Q: The target is a bacterial SWIM zinc finger family protein, possibly a single domain of it.

Target: MDLMTFIGKSSEANIGKAIREFSFRPPRVEIVEERENLVKAYVSTSEGGNFAVMLSEDTASCGCRDNFQKGEICKHILVLVFHLIKERNP

Starting nanobody: QVQLQESGGGLVQAGGSLRLSCAASGTSISLHNMGWYRQAPGKERELVAGIHRNGNIIYADSVKGRFTISRDNAKNTVYLQMNSLKPEDTAVYYCAVIEPRGLGGGRNKYYWGQGTQVTVSS

Predicted complex (target, then binder):
Amino acid sequence: MDLMTFIGKSSEANIGKAIREFSFRPPRVEIVEERENLVKAYVSTSEGGNFAVMLSEDTASCGCRDNFQKGEICKHILVLVFHLIKERNP
Amino acid sequence: QVQLQESGGGLVQAGGSLRLSCAASGTSISLHNMGWYRQAPGKERELVAGIHRNGNIIYADSVKGRFTISRDNAKNTVYLQMNSLKPEDTAVYYCAVIEPRGLGGGRNKYYWGQGTQVTVSS
């Protein structure tokens, strides 16, 4: 899957929120399943909560209300995306 | 045309159970987020339970542990099992298809059923 696609579909505001999560206190990312076209993880950020996040070929979802109701690429999704990019490009 | 038909509502005593069904036509439920919403008199419609098209599930805090959402893609039907019902659960319950808009950050498009009344007596 192309991780940059998810960033490209994101708002500037949510990108900024996700970047800030890495600046002071690293977010927690727990990878539960990782395959060629599927990633499932739990993501916790500075605001708390432990959200189920799924990336598939061209879609992303999060257990937060904003993703479910509004369809936005939330900061929790972006935290997972950035985490994966860092792991794959150390 | 997307159409949703709820069934399974009724009158039940507190502590009882009901199972709601939502049969969809005109689309496949596997393509959309599916939700159960409720509206009590004088209140705003609120999300009770949702199932994301990818399988993720969300519940309102007030129903966690008591309600279970599920779906049967082959029957194009979504269910809400409601256990340990309380008088405050009394409302009209609506099934919704929540169609994601293309680009992220947009508002989703909603399709609603007619609703089914659930009344919980004390």

How does the nanobody sit?

A: Numbered sequentially along each chain, it centres on target Phe68, a helix residue surrounded by binder Asn33, Leu47, Ile58 and Ile98. Binder His52 hydrogen-bonds to target Asn67, while Asn108 and Tyr110 in CDR3 bond to the helix backbone. All structures and binding effects here are computed, with nothing measured.

Q: What does Asn54Ala do in CDR2, where the asparagine only grazes target Ser61?

A: The variant is predicted to bind much more tightly and becomes the incumbent. Ala54 merely brushes target Tyr42 and Ala52, but the pose shifts. Binder Tyr37, Arg45 and Leu47 gain hydrogen bonds to target Phe68 or Gln69, while Asn33 and His52 lose their earlier ones. The smaller residue probably permits this reseating.

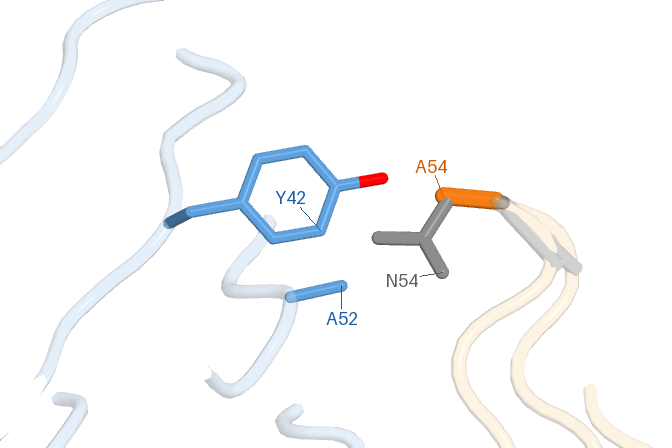
Asn54Ala near Tyr42 and Ala52, with the old binder laid onto the new pose (old side chain gray, new orange, target residues blue). Here and below, any dashes link polar atoms that lie close in one sampled model; a bond that most other predictions lack is treated as absent in the text.

Q: Binder His52 now lies against target Ala52, Met54, Cys62 and Gly63 and hydrogen-bonds to Ser61. What about His52Phe?

A: The modelled interaction gets much weaker, and no reliable pose emerges. Phenylalanine keeps a ring but cannot hydrogen-bond, which may be the cost.

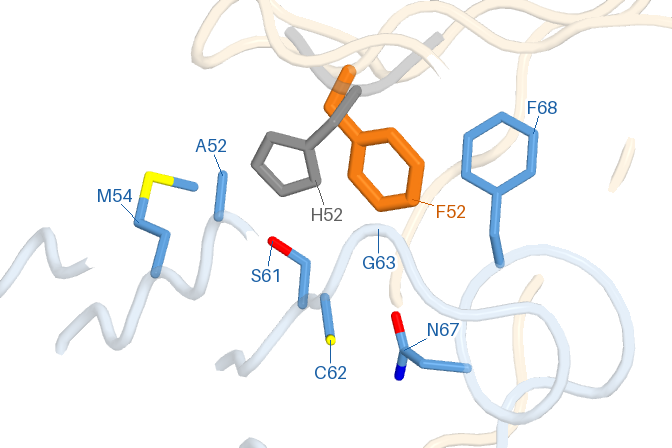
His52Phe with target Ala52, Met54, Ser61 and Gly63.

Q: Tyr59 in CDR2 bonds to target Arg65 through its backbone. How does Tyr59Arg fare?

A: It is expected to be a far weaker binder, with no dependable placement. Arginine has the same backbone, so that contact does not explain the loss.

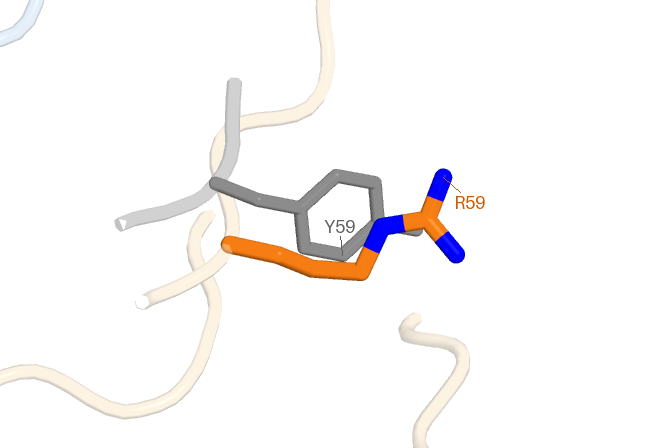
Tyr59Arg, with no target residue close enough to draw.

Q: And Tyr59Gln, at that same backbone contact?

A: This too is predicted to bind much more weakly, without a settled pose. Since charged and neutral replacements both suffer, the ring may support the nanobody's own structure.

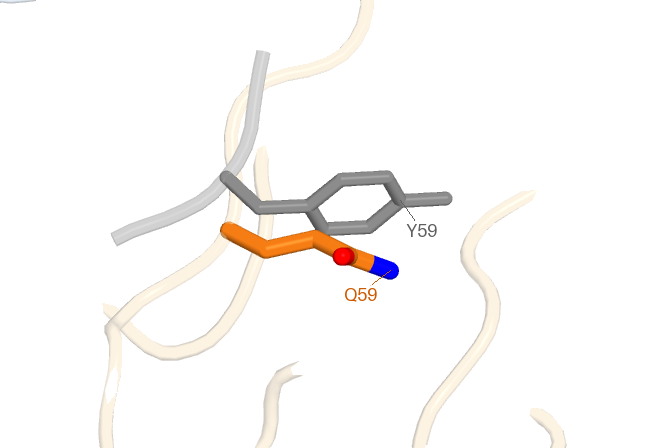
Tyr59Gln, with no target residue within drawing range.

Q: The next round combines Gly50Asn, Ile58Val, Ile98Leu and Tyr110Phe. Gly50 skims target Phe68, both isoleucines pack against it, Ile58 also meets Cys64 and Arg65, and Tyr110 bonds to Phe68's backbone.

A: The modelled interaction weakens sharply, and the placement becomes uncertain. Reshaping the pocket around Phe68 while removing a hydroxyl may be too disruptive, but no single substitution can be blamed.

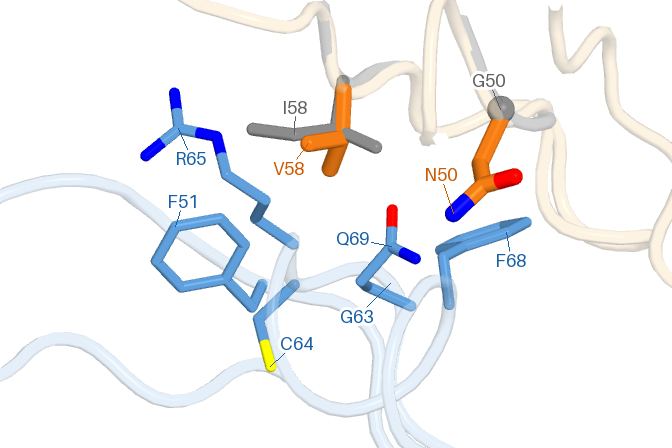
Ile58Val and Gly50Asn, laid onto the earlier pose, near target Arg65 and Phe68.

Q: Leu103 in CDR3 rests on target loop residue Asp58, and their backbones hydrogen-bond. What follows from Leu103Phe?

A: A much weaker binder is expected. The ring keeps those contacts and adds target Thr5, Phe6 and Lys9, but binder Arg45 loses its bond to Gln69 and Asn108 leaves Gly71. The local gain may come at the expense of the helix-side grip.

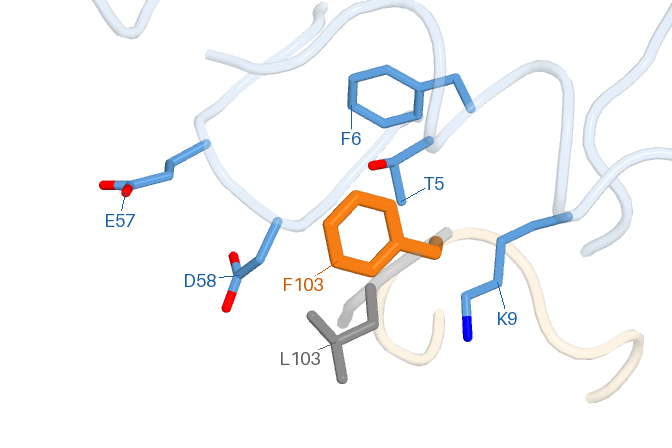
Leu103Phe with target Thr5, Phe6, Lys9 and Asp58.

Q: What about Asn108Arg? The asparagine bonds to target Asn67's backbone and packs against Gly71.

A: It is predicted to bind far more weakly. Arginine keeps both contacts and adds a bond to Asn67, yet binder Arg45 loses Gln69 and Leu47 loses Arg65. Despite new bonds from binder Asn56 and Arg101, the longer side chain may unseat the framework.

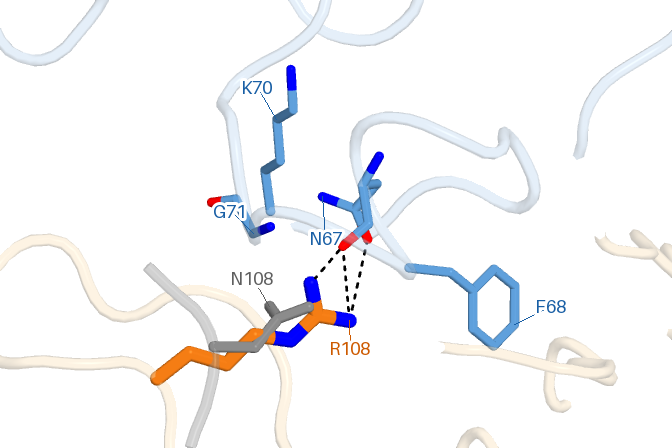
Asn108Arg with target Asn67, Phe68, Lys70 and Gly71.

Q: Arg101 in CDR3 hardly reaches target Asp58 and Thr59. What does Arg101Tyr do?

A: The modelled interaction gets stronger, making this the incumbent. Tyr101 packs against target Lys9 and Ile73 and pairs backbones with strand residue Ala60. An uncharged ring plausibly suits a greasy isoleucine and a positive lysine better than arginine does.

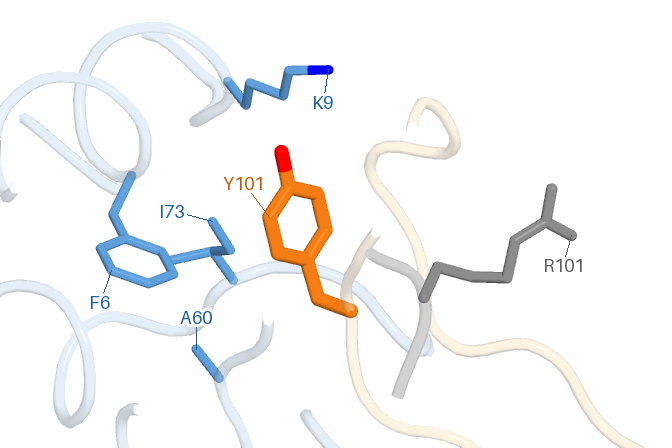
Arg101Tyr with target Phe6, Lys9, Ala60 and Ile73.

Q: Now take Asn33His, His52Glu, Asn56Phe and Gly104Gln together. Asn33 touches target Phe68, His52 bonds to Ser61, Asn56 bonds to Ala52's backbone, and Gly104 has no lasting contact.

A: This is expected to be a much weaker binder, with no trustworthy pose. Burying a charge at 52 and losing the amide at 56 are both plausible causes, inseparable here.

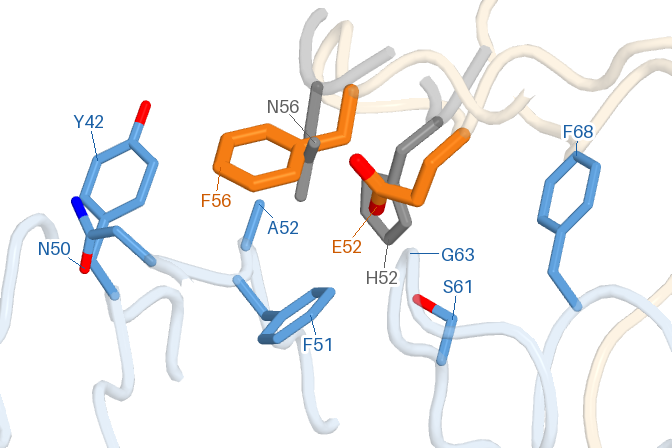
His52Glu and Asn56Phe with target Phe51, Ala52, Ser61 and Gly63.

Q: And Asn56Tyr alone? Besides its backbone partner, target Ala52, this CDR2 asparagine touches Gly63.

A: The variant is predicted to bind much more weakly. Tyrosine lies against target Phe51 and Gly63 without the hydrogen bond, and binder Tyr37, Leu47 and His52 each lose packing. A compact amide seems to fit this strand better than a ring.

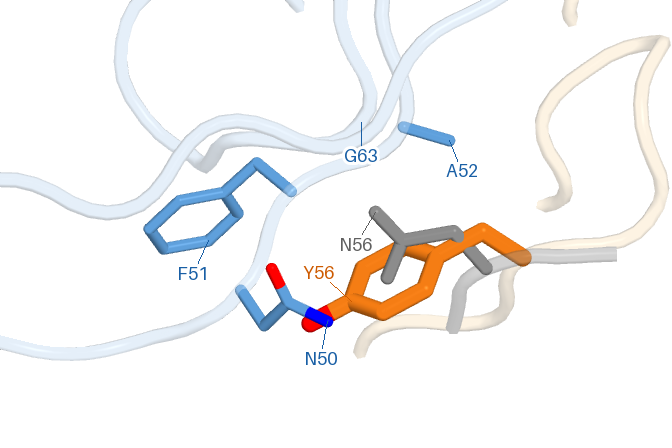
Asn56Tyr with target Asn50, Phe51, Ala52 and Gly63.

Q: Ile29 in CDR1 makes no persistent target contact. What about Ile29Leu?

A: The modelled interaction is essentially unchanged, and the incumbent stays. Leucine also remains off the interface, though binder Arg107 picks up a bond to target Lys70's backbone.

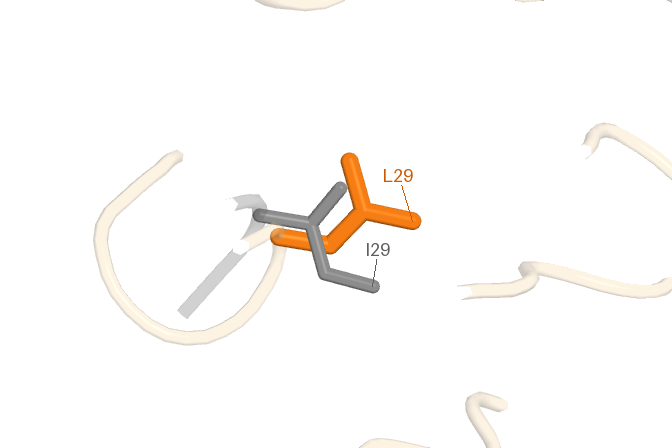
Ile29Leu, with no target residue near enough to show.

Q: Consider His32Ser, Tyr101Val, Leu103Tyr and Gly106Asn together. His32 and Gly106 lack steady contacts, Tyr101 meets target Lys9, Ala60 and Ile73, and Leu103 rests on Asp58.

A: The combination is expected to be a stronger binder and takes over as incumbent. Val101 keeps the backbone pairing and packs against target Ala60 and Ile73. Tyr103's backbone bonds to Lys9 and Asp58, Asn106 leans on Lys9, and Ser32 stays clear. CDR3 may be better anchored, though the credit cannot be divided.

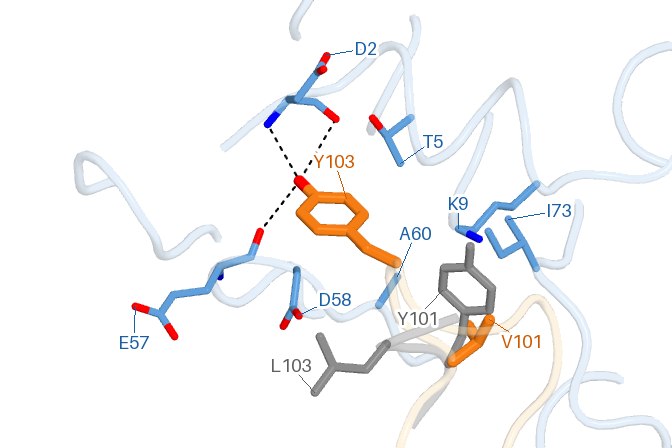
Tyr101Val and Leu103Tyr with target Lys9, Asp58, Ala60 and Ile73.

Q: Binder Asn108 now bonds to the backbones of target Asn67 and Gly71. How does Asn108Leu fare?

A: The modelled interaction becomes far weaker. Leucine touches target Gln69, Lys70 and Gly71 but makes neither bond, and binder Tyr37 and Arg45 lose their hold on the helix. Together with the arginine result, this suggests the site needs a side chain both short and polar.

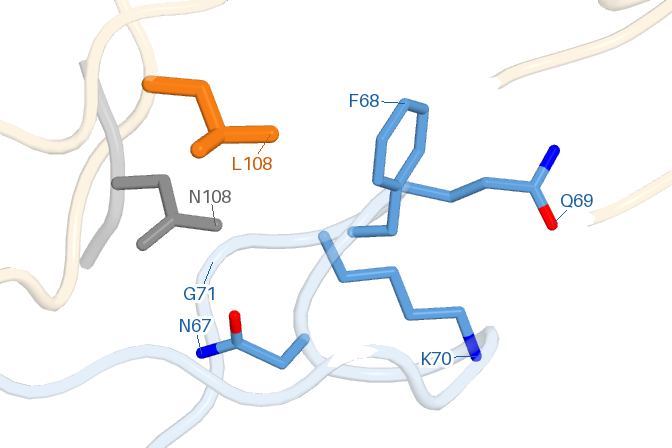
Asn108Leu with target Asn67, Gln69, Lys70 and Gly71.

Q: Ile51 in CDR2 only brushes target Phe68. What does Ile51Leu change?

A: It is predicted to bind about as tightly, so it is not carried forward. Leucine is just as marginal a contact, probably making the swap easy to absorb.

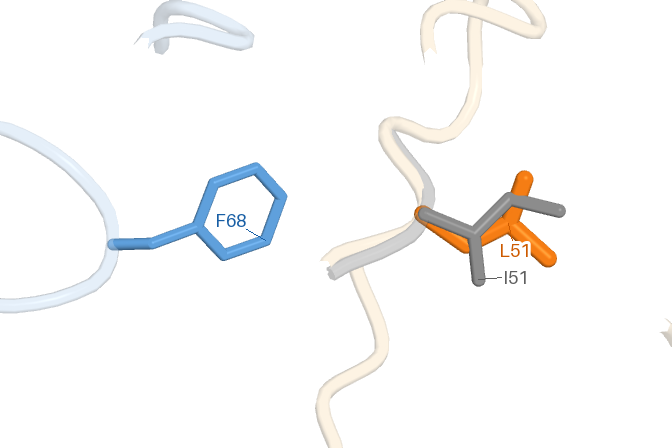
Ile51Leu beside target Phe68.

Q: And Ile58Tyr, where the binder's isoleucine packs against target Arg65 and Phe68?

A: An equally strong binder is expected, roughly, and the incumbent remains. Tyrosine keeps both partners and adds target Phe51, but Arg65 loses its hydrogen bond from binder Tyr59 and its salt bridge with Asp61. Gains and losses may cancel.

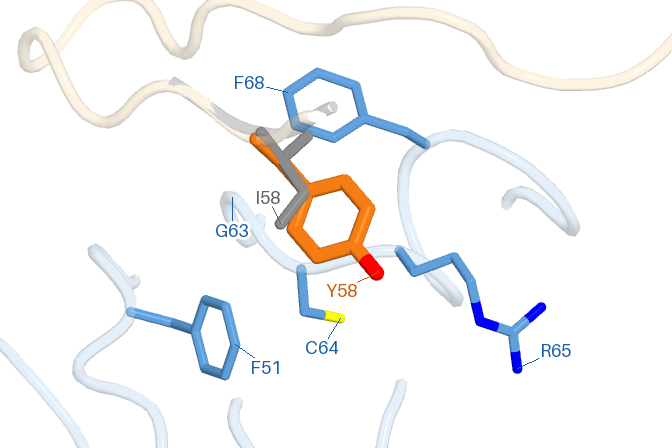
Ile58Tyr with target Phe51, Arg65 and Phe68.

Q: Ile98 in CDR3 also packs against target Phe68. What about Ile98Thr?

A: The prediction is for much weaker binding, with no convincing pose. Threonine is likewise branched, but smaller and polar, so it probably covers the ring poorly.

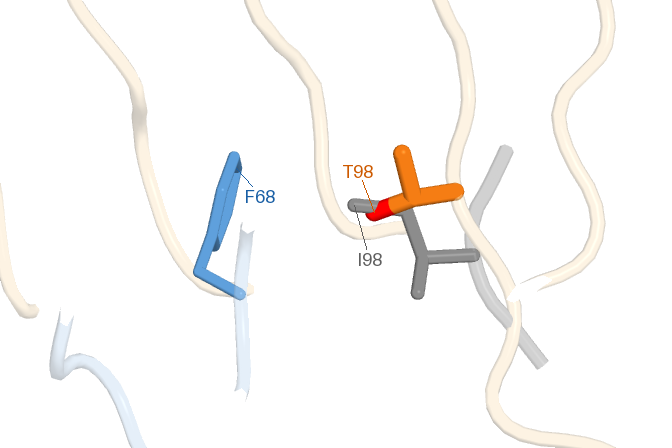
Ile98Thr beside target Phe68.

Q: Tyr103Leu restores the original residue. The tyrosine rests on target Asp58, and its backbone bonds to Asp58 and Lys9.

A: The modelled interaction holds about level, and Tyr103 is retained. Leucine packs against target Asp58 and Thr59 without those bonds, so the tyrosine appears unnecessary for the earlier combination's gain.

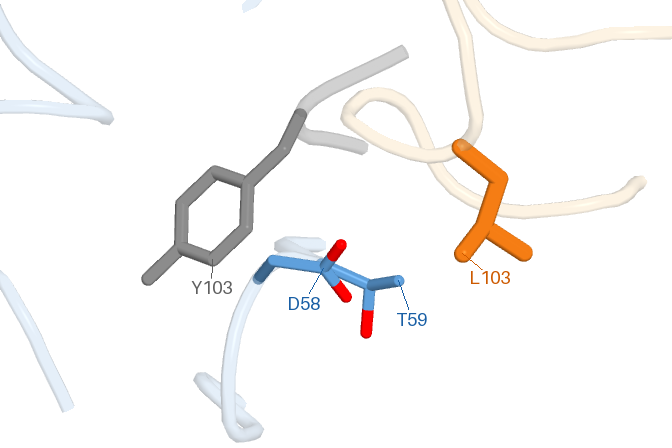
Tyr103Leu near target Asp58 and Thr59, with the old binder laid onto the new pose.

Q: What of Gly50Pro, Val101Ala, Gly102Asn and Tyr103Ile? Gly50 skims target Phe68, Val101 holds Ala60 and Ile73, Gly102 grazes Lys9, Asp58 and Thr59, and Tyr103 bonds to Lys9 and Asp58.

A: Together they are predicted to bind far more weakly. Ile103 keeps its bonds and Asn102 meets target Asp58, but Ala101 loses its backbone pairing and Ile73. Pro50 presses on Phe68 while binder Tyr37 and Ile58 stop packing there. Either disturbance could be responsible.

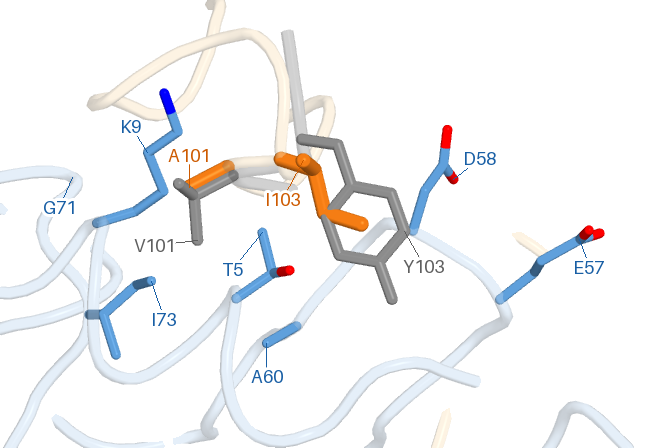
Tyr103Ile and Val101Ala with target Lys9, Asp58, Ala60 and Ile73.

Q: And Asn56Ala, Ile98Thr, Tyr103Asn and Tyr110Phe? Asn56 bonds to target Ala52, Ile98 covers Phe68, Tyr103 sits on Asp58, and Tyr110 bonds to the backbones of Asn67, Phe68 and Gly71.

A: The modelled interaction gets much weaker, leaving the pose unresolved. Ile98Thr does that alone, so the cost of the other substitutions is unknown.

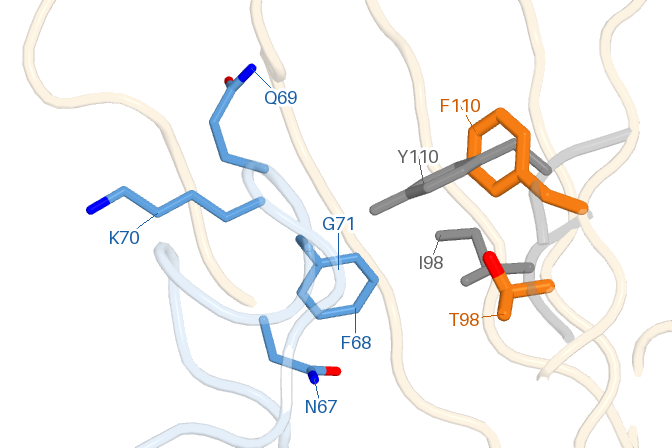
Tyr110Phe and Ile98Thr, laid onto the earlier pose, with target Asn67, Phe68 and Gly71.

Q: Which design comes out best?

A: The one carrying His32Ser, Asn54Ala, Arg101Val, Leu103Tyr and Gly106Asn. It has a confidently modelled interface and is expected to be a much stronger binder than the start.

Its sequence: QVQLQESGGGLVQAGGSLRLSCAASGTSISLSNMGWYRQAPGKERELVAGIHRAGNIIYADSVKGRFTISRDNAKNTVYLQMNSLKPEDTAVYYCAVIEPVGYGGNRNKYYWGQGTQVTVSS

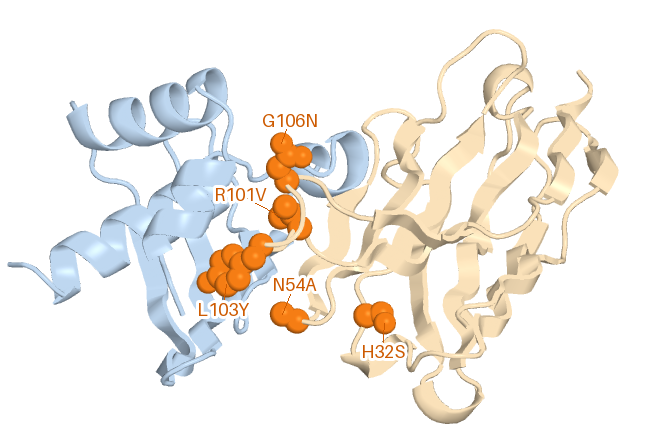
The final complex, target pale blue and binder pale orange, with side chains that differ from the start as orange spheres.

Q: What does this target want from a binder?

A: The predictions favor a hydrophobic cradle for target Phe68, built from binder Tyr37, Leu47, Ile98 and isoleucine or tyrosine at 58. The nearby target backbone suits hydrogen-bond donors, with a short amide at binder position 108. Tyr110 also serves here, though it is never changed alone.

Along the target's strands, they favor binder His52 against Ser61, Asn56 against Ala52, and a small alanine at 54. Position 101 does well with tyrosine, or valine in combination, reaching target Ile73 while its backbone pairs with Ala60. Positions 29 and 51 tolerate leucine.

They disfavor replacing binder Tyr59 with arginine or glutamine, making Ile98 polar, and trading the hydrogen bonds at 52, 56 or 108 for bulk. Extra contacts, as with Phe103 or Arg108, can accompany weaker predicted binding when the framework's grip on the target helix slips.